The target is a PTS EIIA type-2 domain-containing protein from Thermodesulfobacteriota. Its binding site is a helical face with both hydrophobic and basic side chains, bordered by a strand and nearby loops. The binder is a nanobody, numbered sequentially along its chain. All effects described here are judged at the interface of computed structures, and none is measured.

Target sequence: MKIRDLLLENCFFVDINVKDKWHFFKEIAECIAKEINLPAEKIEKALVERERLGTTAVGGGIAIPHSRLEGLEKIVIAVALSRQGFYFESLDKKPVHLVFVVLAPENESSLYLKTLAQLARILKQEDIKKRLINAQNIQEFKEVLAEVDREY

Starting nanobody: QVQLQESGGGLVQAGGSLRLSCTTSGLIASIDVMSWFRQAPGEEREFVGAIVLLYGFTDYADSVKGRFTISRDNAKNTFYLQMNSLKTEDTAVYYCAAGSEEPLGLLEGIGYWGQGTQVTVSS

The predicted pose of the binder on its target:
């Protein structure tokens, strides 16, 4: 499994324009719903409920919203970039520019955790993070990922 | 090499609480996931919960969600399993486990395991 293989390519946002993380969850859920054929309200609710337990912004302009989702058959990842950034209640008080939304089946434990750990490992590499944030399209984004995206 | 040691097990009444500790030593920087497992007599070892170390994301088995909480103390190289609202079904030997793969810290199939600590929940 590689992170690139989980990407919902039709839910890649080059420059999303949202007011805050709650508006973001609504918008991304509507896109994901079309790709996985599940209700957008179910997706939004899952992400919002997880976020209310504590921010999924991890600092340095990154957020990794994640949740299990009933009815989902495989792990999927949606990516959004924001050039100006938006408020995500990050502990470092900085706006978020790159979001990885990770949704997993209810019965998937090992691969879900490995996916989150793999994203964390990739994003701690500062040069890779900066290049991902500055990608101009999904192809450039995937090319940067390919340099560090290992089988897991 | 990572070494893991559990402690804090014991006998507790149903509805009570217990806190397990897992002290780590060795190449802790190469670990990306810390997990708790348990094994009841005659059963296979089952997943309880885990924490992704870099960002502190947690996940739990359905049977313990809402009752058990994983936390860490970086200064003491110690991970905790706080177990609340214990049930007789929670009786088991509890193991901590670390997942890593050198040099990137991603484990494929082989982890480090503690020796286990017994938790017994009486009715």
């Amino acid at each position: 499994m590689k992170i690139r293989d989980l990407l919902l390519e039709n839910c890649f946002f080059v420059d999303i324009n949202v007011k805050d993380k709650w508006h973001f969850f609504k918008e991304i859920a509507e896109c994901i719903a079309k790709e996985i054929n599940l209700p957008a309200e179910k997706i939004e609710k899952a992400l919002v409920e997880r976020e209310r337990l504590g921010t999924t912004a991890v600092g340095g302009g990154i957020a990794i919203p994640h949740s299990r989702l009933e009815g989902l058959e495989k792990i999927v990842i949606a990516v959004a970039l924001s050039r100006q950034g938006f408020y995500f209640e990050s502990l470092d008080k900085k706006p978020v520019h790159l979001v990885f939304v990770v949704l997993a089946p209810e019965n998937e434990s090992s691969l879900y955790l490995k996916t989150l750990a793999q994203l964390a490992r990739i994003l701690k590499q500062e040069d890779i993070k900066k290049r991902l944030i500055n990608a101009q399209n999904i192809q450039e984004f995937k090319e940067v990922l390919a340099e560090v995206d290992r089988e897991y | 090499q990572v070494q893991l040691q559990e402690s804090g097990g014991g006998l507790v009444q149903a509805g009570g609480s217990l806190r397990l500790s897992c002290t780590t030593s060795g190449l802790i920087a190469s670990i990306d996931v810390m997990s708790w497992f348990r094994q009841a007599p005659g059963e296979e070892r089952e997943f309880v919960g885990a924490i992704v170390l870099l960002y502190g994301f947690t996940d739990y088995a359905d049977s313990v969600k809402g009752r058990f909480t994983i936390s860490r103390d970086n200064a003491k190289n110690t991970f905790y399993l706080q177990m609340n609202s214990l049930k007789t079904e929670d009786t088991a030997v509890y193991y901590c486990a670390a997942g890593s793969e050198e040099p990137l810290g991603l484990l494929e199939g082989i982890g480090y395991w503690g020796q286990g600590t017994q938790v017994t929940v009486s009715s």

At the start, the nanobody's CDR2 supplies most of the contacts, reaching from target Val58 and Ile64 across to helical Leu113, Leu116 and Ala120. Each round makes replacements in the parent sequence, the best design so far, and is compared with it.

The first variant, L104S in CDR3, is predicted to keep the parent's affinity. Leu104 only grazes target Arg150, and serine finds no lasting partner, so there seems little to lose. The parent stays.

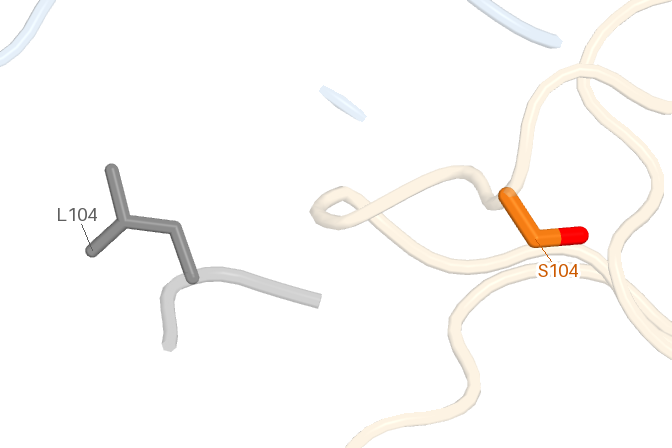
L104S, with no target residue near enough to draw; close-ups show old side chains in gray, new ones in orange and target residues in blue. Dashes in these pictures mark polar contacts in a single prediction; the text goes by what most predictions agree on, which may be fewer bonds.

Were the binder to take on L104F + L106F, both in CDR3, the expected result would be about the same binding. Phe104 settles against target Ser110, Leu113 and Lys114, while Phe106 gives up leucine's faint contact with target Glu151 and Tyr152. The added contact brings no net benefit, and neither replacement is kept.

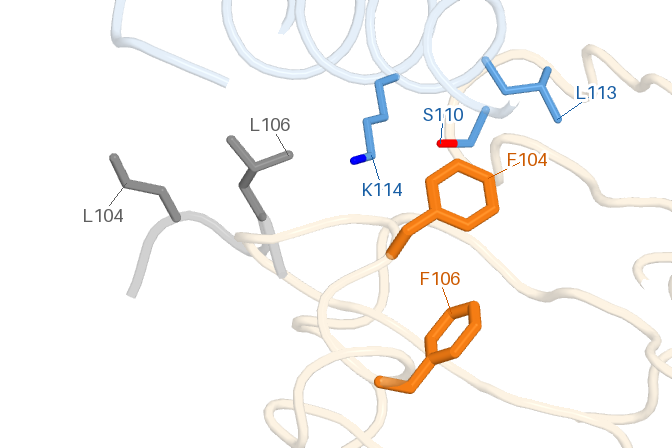
L104F + L106F beside target Ser110, Leu113 and Lys114.

For E101L + L104S, the predicted binding outlook is positive. In CDR3, Glu101 has no stable partner, whereas leucine lies against target Lys114, Ala117, Gln118 and Arg121. Long polar side chains have hydrocarbon stems that a leucine can cover. Since L104S alone was neutral, E101L probably supplies the gain. Both enter the parent sequence.

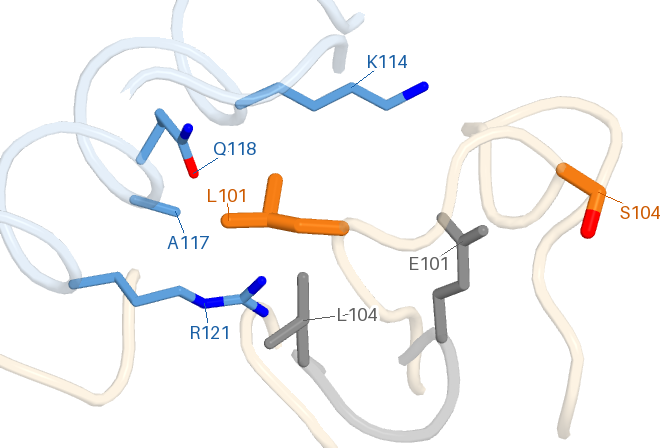
E101L + L104S with target Lys114, Ala117, Gln118 and Arg121.

The D32Y + F57S variant is predicted to lose much of its affinity. Asp32 in CDR1 forms a salt bridge with target Arg121, and Phe57 in CDR2 rests against target Val58, Ile64, His66 and Leu116. The variant cannot be placed reliably on the target. Losing either the charge or the hydrophobic bulk could be responsible, and both replacements are dropped.

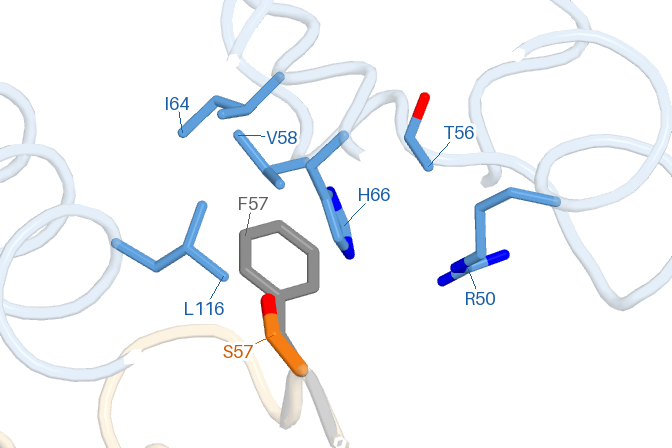
F57S laid onto the parent's pose, near target Val58, Ile64, His66 and Leu116.

With F57Y + G105F, the modelled result is a large loss of binding, again without a trustworthy structure. Tyrosine brings a hydroxyl to a mostly hydrophobic patch, while phenylalanine replaces a flexible CDR3 glycine that has no regular contact. Either might disturb the fit, and the parent is retained.

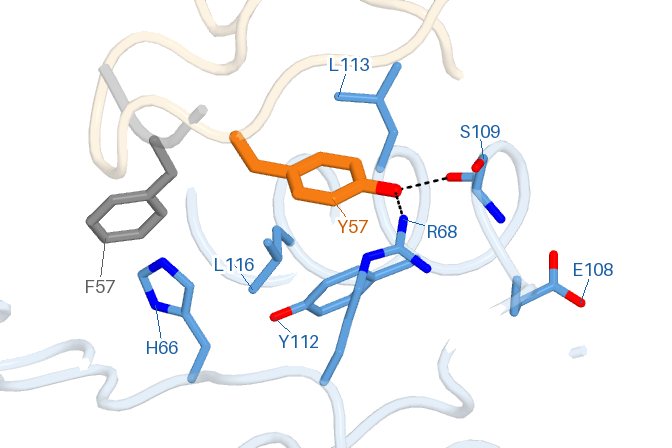
F57Y with target residues including His66, Tyr112, Leu113 and Leu116.

The computed outlook for F57H + L101V is strongly negative. Histidine is more polar than phenylalanine, and valine may be too short to cover the helix as Leu101 does. With no dependable binding geometry, these effects cannot be separated, and the pair is set aside.

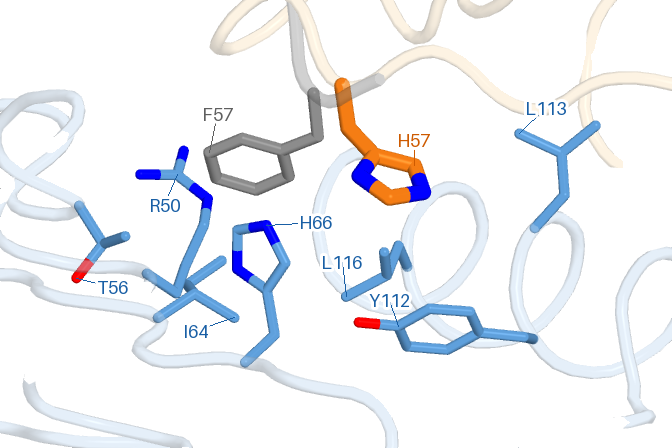
F57H amid target Ile64, His66, Tyr112, Leu113 and Leu116.

The Y55F variant, in CDR2, is expected to bind about as well as the parent. The ring still meets target Val58, Ile64 and Ala120, though contact with Lys124 goes. The hydroxyl appears dispensable, but removing it gains nothing, so Tyr55 remains.

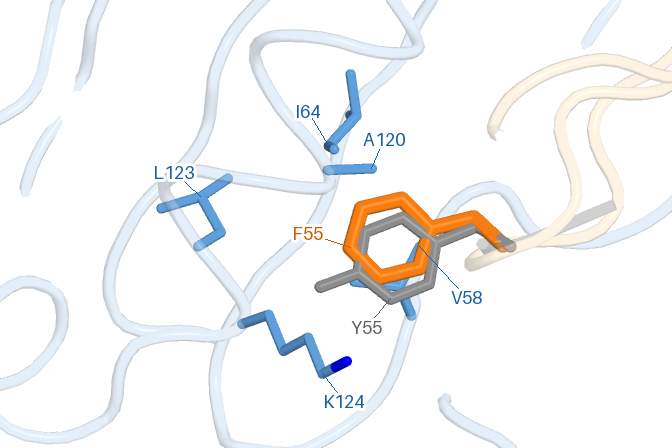
Y55F beside target Val58, Ile64, Ala120 and Lys124.

Adopting D32G + F57W would bring a steep fall in predicted binding. Glycine cannot pair with target Arg121, and tryptophan may crowd the space around target Ile64 and His66. The modelled complex is too uncertain to assign blame, and the parent stands.

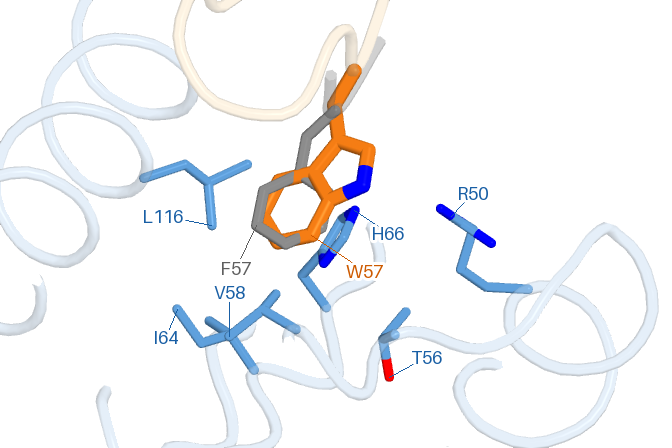
F57W near target Val58, Ile64, His66 and Leu116.

For D59Q in CDR2, the predicted outlook is sharply negative. Glutamine preserves aspartate's contacts with target Tyr112 and Leu113 but loses the salt bridge to target Arg68. This single replacement argues that the negative charge matters greatly here, and Asp59 stays.

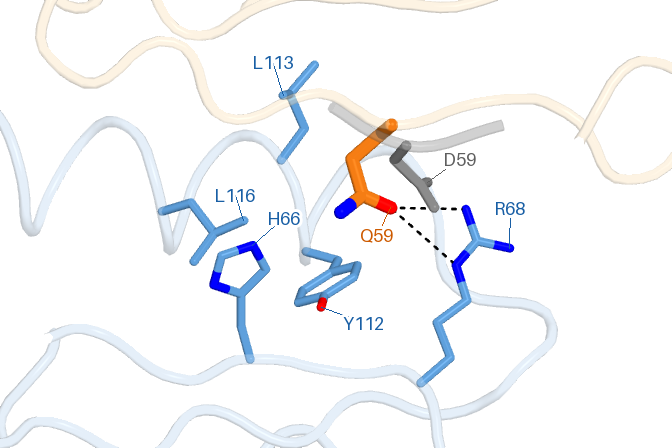
D59Q with target Arg68, Tyr112 and Leu113.

The F57M variant is predicted to gain affinity. Methionine keeps contact with target Ile64, His66 and Leu116 while releasing Val58, and binder Glu108 in CDR3 forms a new salt bridge with target Lys114. A flexible hydrophobic chain may fit better than a rigid ring and let the nanobody settle differently. Met57 joins the parent sequence.

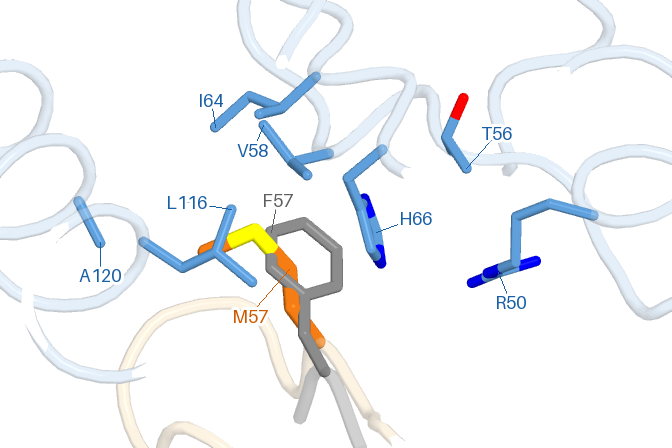
F57M among target Val58, Ile64, His66 and Leu116.

Were the binder to take on L54M + M57F, it would suffer a large predicted loss of binding. Leu54 in CDR2 lies against target Ala120, Arg121 and Lys124, and methionine lets go of Arg121. Phe57 regains target Val58, but the bridge from binder Glu108 disappears. The reversal at 57 probably explains part of the loss, and neither replacement is kept.

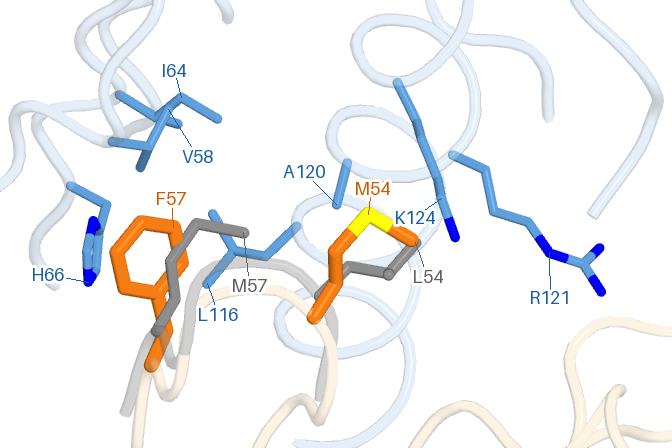
L54M + M57F with target Val58, Ile64, His66, Leu116, Ala120, Arg121 and Lys124.

The modelled outlook for E108K is negative. Reversing this CDR3 charge removes the salt bridge to target Lys114, and the new lysine finds no consistent partner. A positive side chain seems poorly suited to this basic neighbourhood, so the binder keeps Glu108.

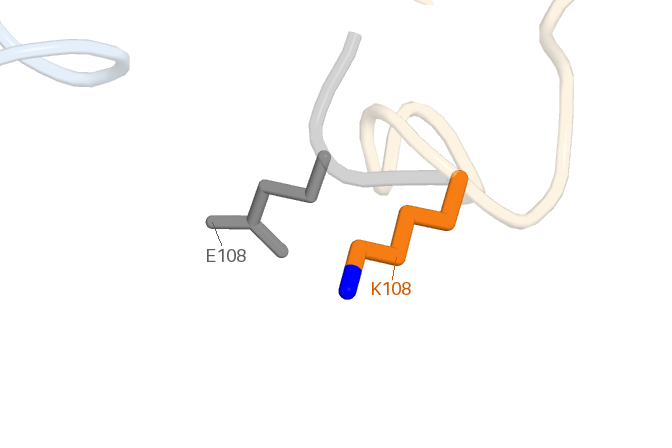
E108K, with no target residue close enough to draw.

The L54M + G109S variant is expected to lose affinity. Met54 again misses target Arg121, and binder Ser109 in CDR3 only brushes target Ser110 and Lys114, where glycine had no firm contact. The salt bridge from binder Glu108 is also lost. Either replacement could be the cause, and the parent is unchanged.

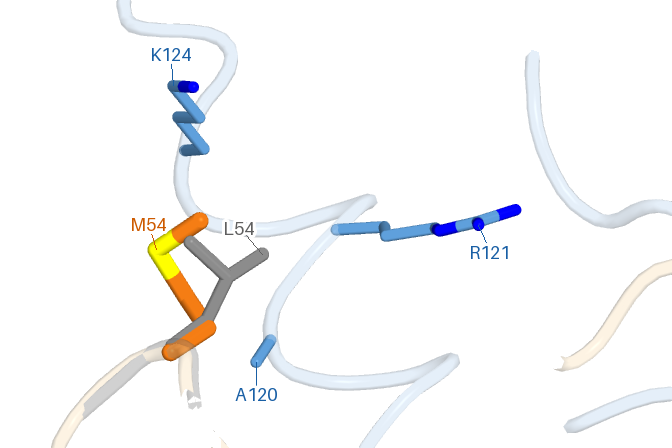
L54M facing target Ala120, Arg121 and Lys124.

Introducing V33I + P103G would improve predicted binding. In CDR1, Val33 reaches only target Leu113, while the larger isoleucine extends to Lys114 and Ala117. Position 103 has no sustained contact before or after, but glycine may loosen CDR3, whose Leu107 now meets target Ser109 and Ser110. The gain comes despite losing the bridge from binder Glu108. Neither replacement is tested alone, and both enter the parent sequence.

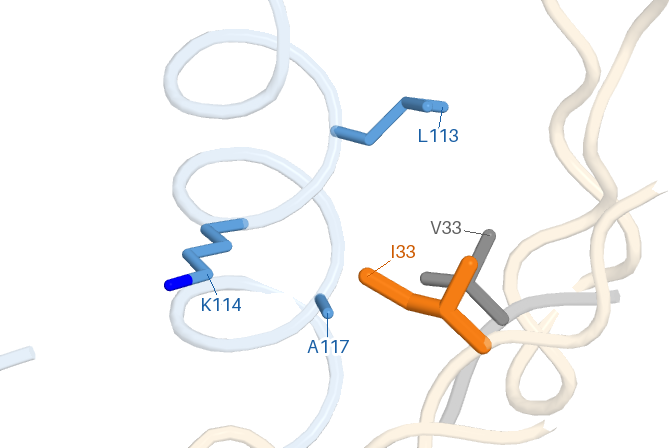
V33I against target Leu113, Lys114 and Ala117.

For L54M + G105D, the computed binding outlook is negative. Met54 this time retains leucine's partners. Asp105 trades glycine's glancing contact with target Lys114 for a hydrogen bond to target Ser110, and binder Leu107 gains target Leu113. These contacts do not explain the loss, and the pair is dropped.

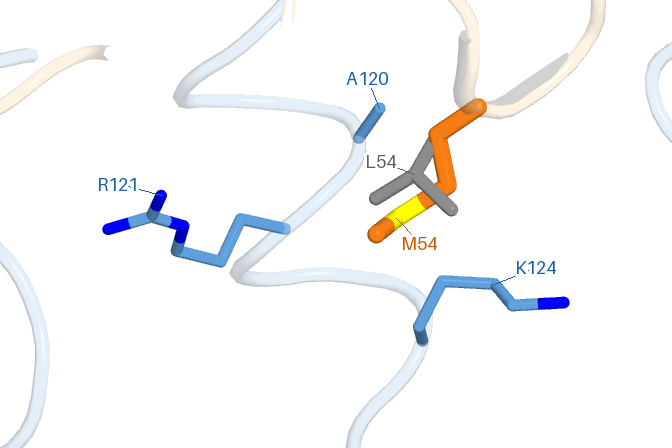
L54M alongside target Ala120, Arg121 and Lys124.

The I33K variant is predicted to bind far more weakly. Lysine abandons isoleucine's contacts with target Leu113, Lys114 and Ala117. Binder Phe47 and Ala50 also lose target Leu113, and binder Val52 loses target Leu116. A positive charge on a hydrophobic patch flanked by basic residues likely unsettles the surrounding interface. Ile33 stays.

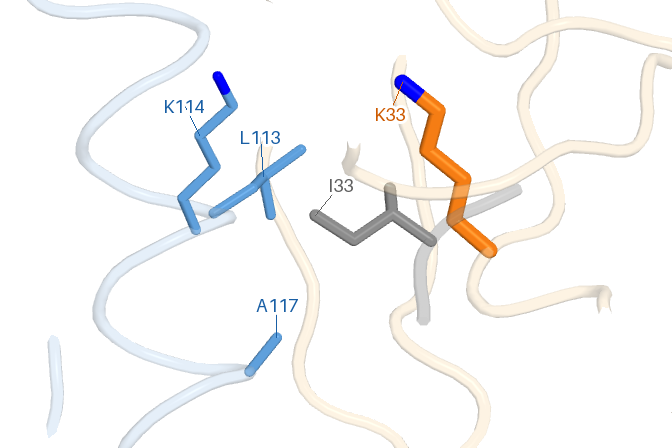
I33K near target Leu113, Lys114 and Ala117.

The best design carries V33I + F57M + E101L + P103G + L104S. It is predicted to bind far better than the starting nanobody, and its interface is modelled with confidence.

Final nanobody: QVQLQESGGGLVQAGGSLRLSCTTSGLIASIDIMSWFRQAPGEEREFVGAIVLLYGMTDYADSVKGRFTISRDNAKNTFYLQMNSLKTEDTAVYYCAAGSLEGSGLLEGIGYWGQGTQVTVSS

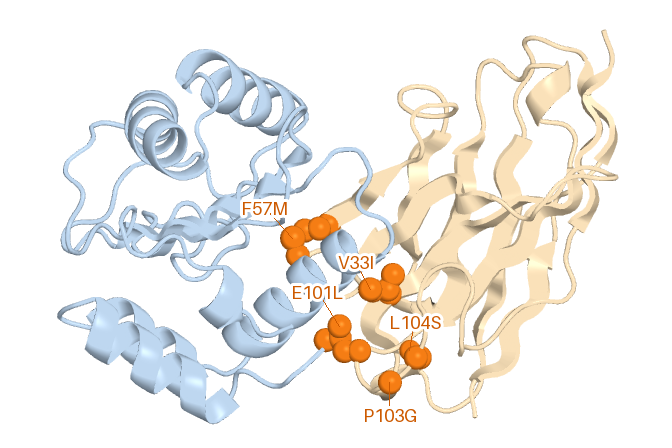
The final complex, with the target pale blue, the binder pale orange and side chains that differ from the start as orange spheres.

The predictions favor a binder that covers the target helix around Leu113, Leu116, Ala117 and Ala120 with hydrophobic side chains. Binder Ile33 and Leu101 fill this role, alongside Phe47, Ala50, Val52 and Leu54. Toward target Val58, Ile64 and His66, tyrosine and phenylalanine serve about equally at binder position 55, and methionine is preferred to phenylalanine at 57.

They also favor acidic partners for the target's arginines. The clearest case is binder Asp59 with target Arg68, while binder Asp32 and Glu102 both pair with target Arg121 in the final model. Binder position 104 is tolerant, and the bridge from 108 can be given up.

The replacements to avoid are lysine at binder positions 33 or 108 and loss of the charge at 59. Methionine at 54, replacements of Asp32, and serine, tyrosine, histidine or tryptophan at 57 also fare poorly in the predictions, though each appears only alongside another replacement and cannot be blamed alone.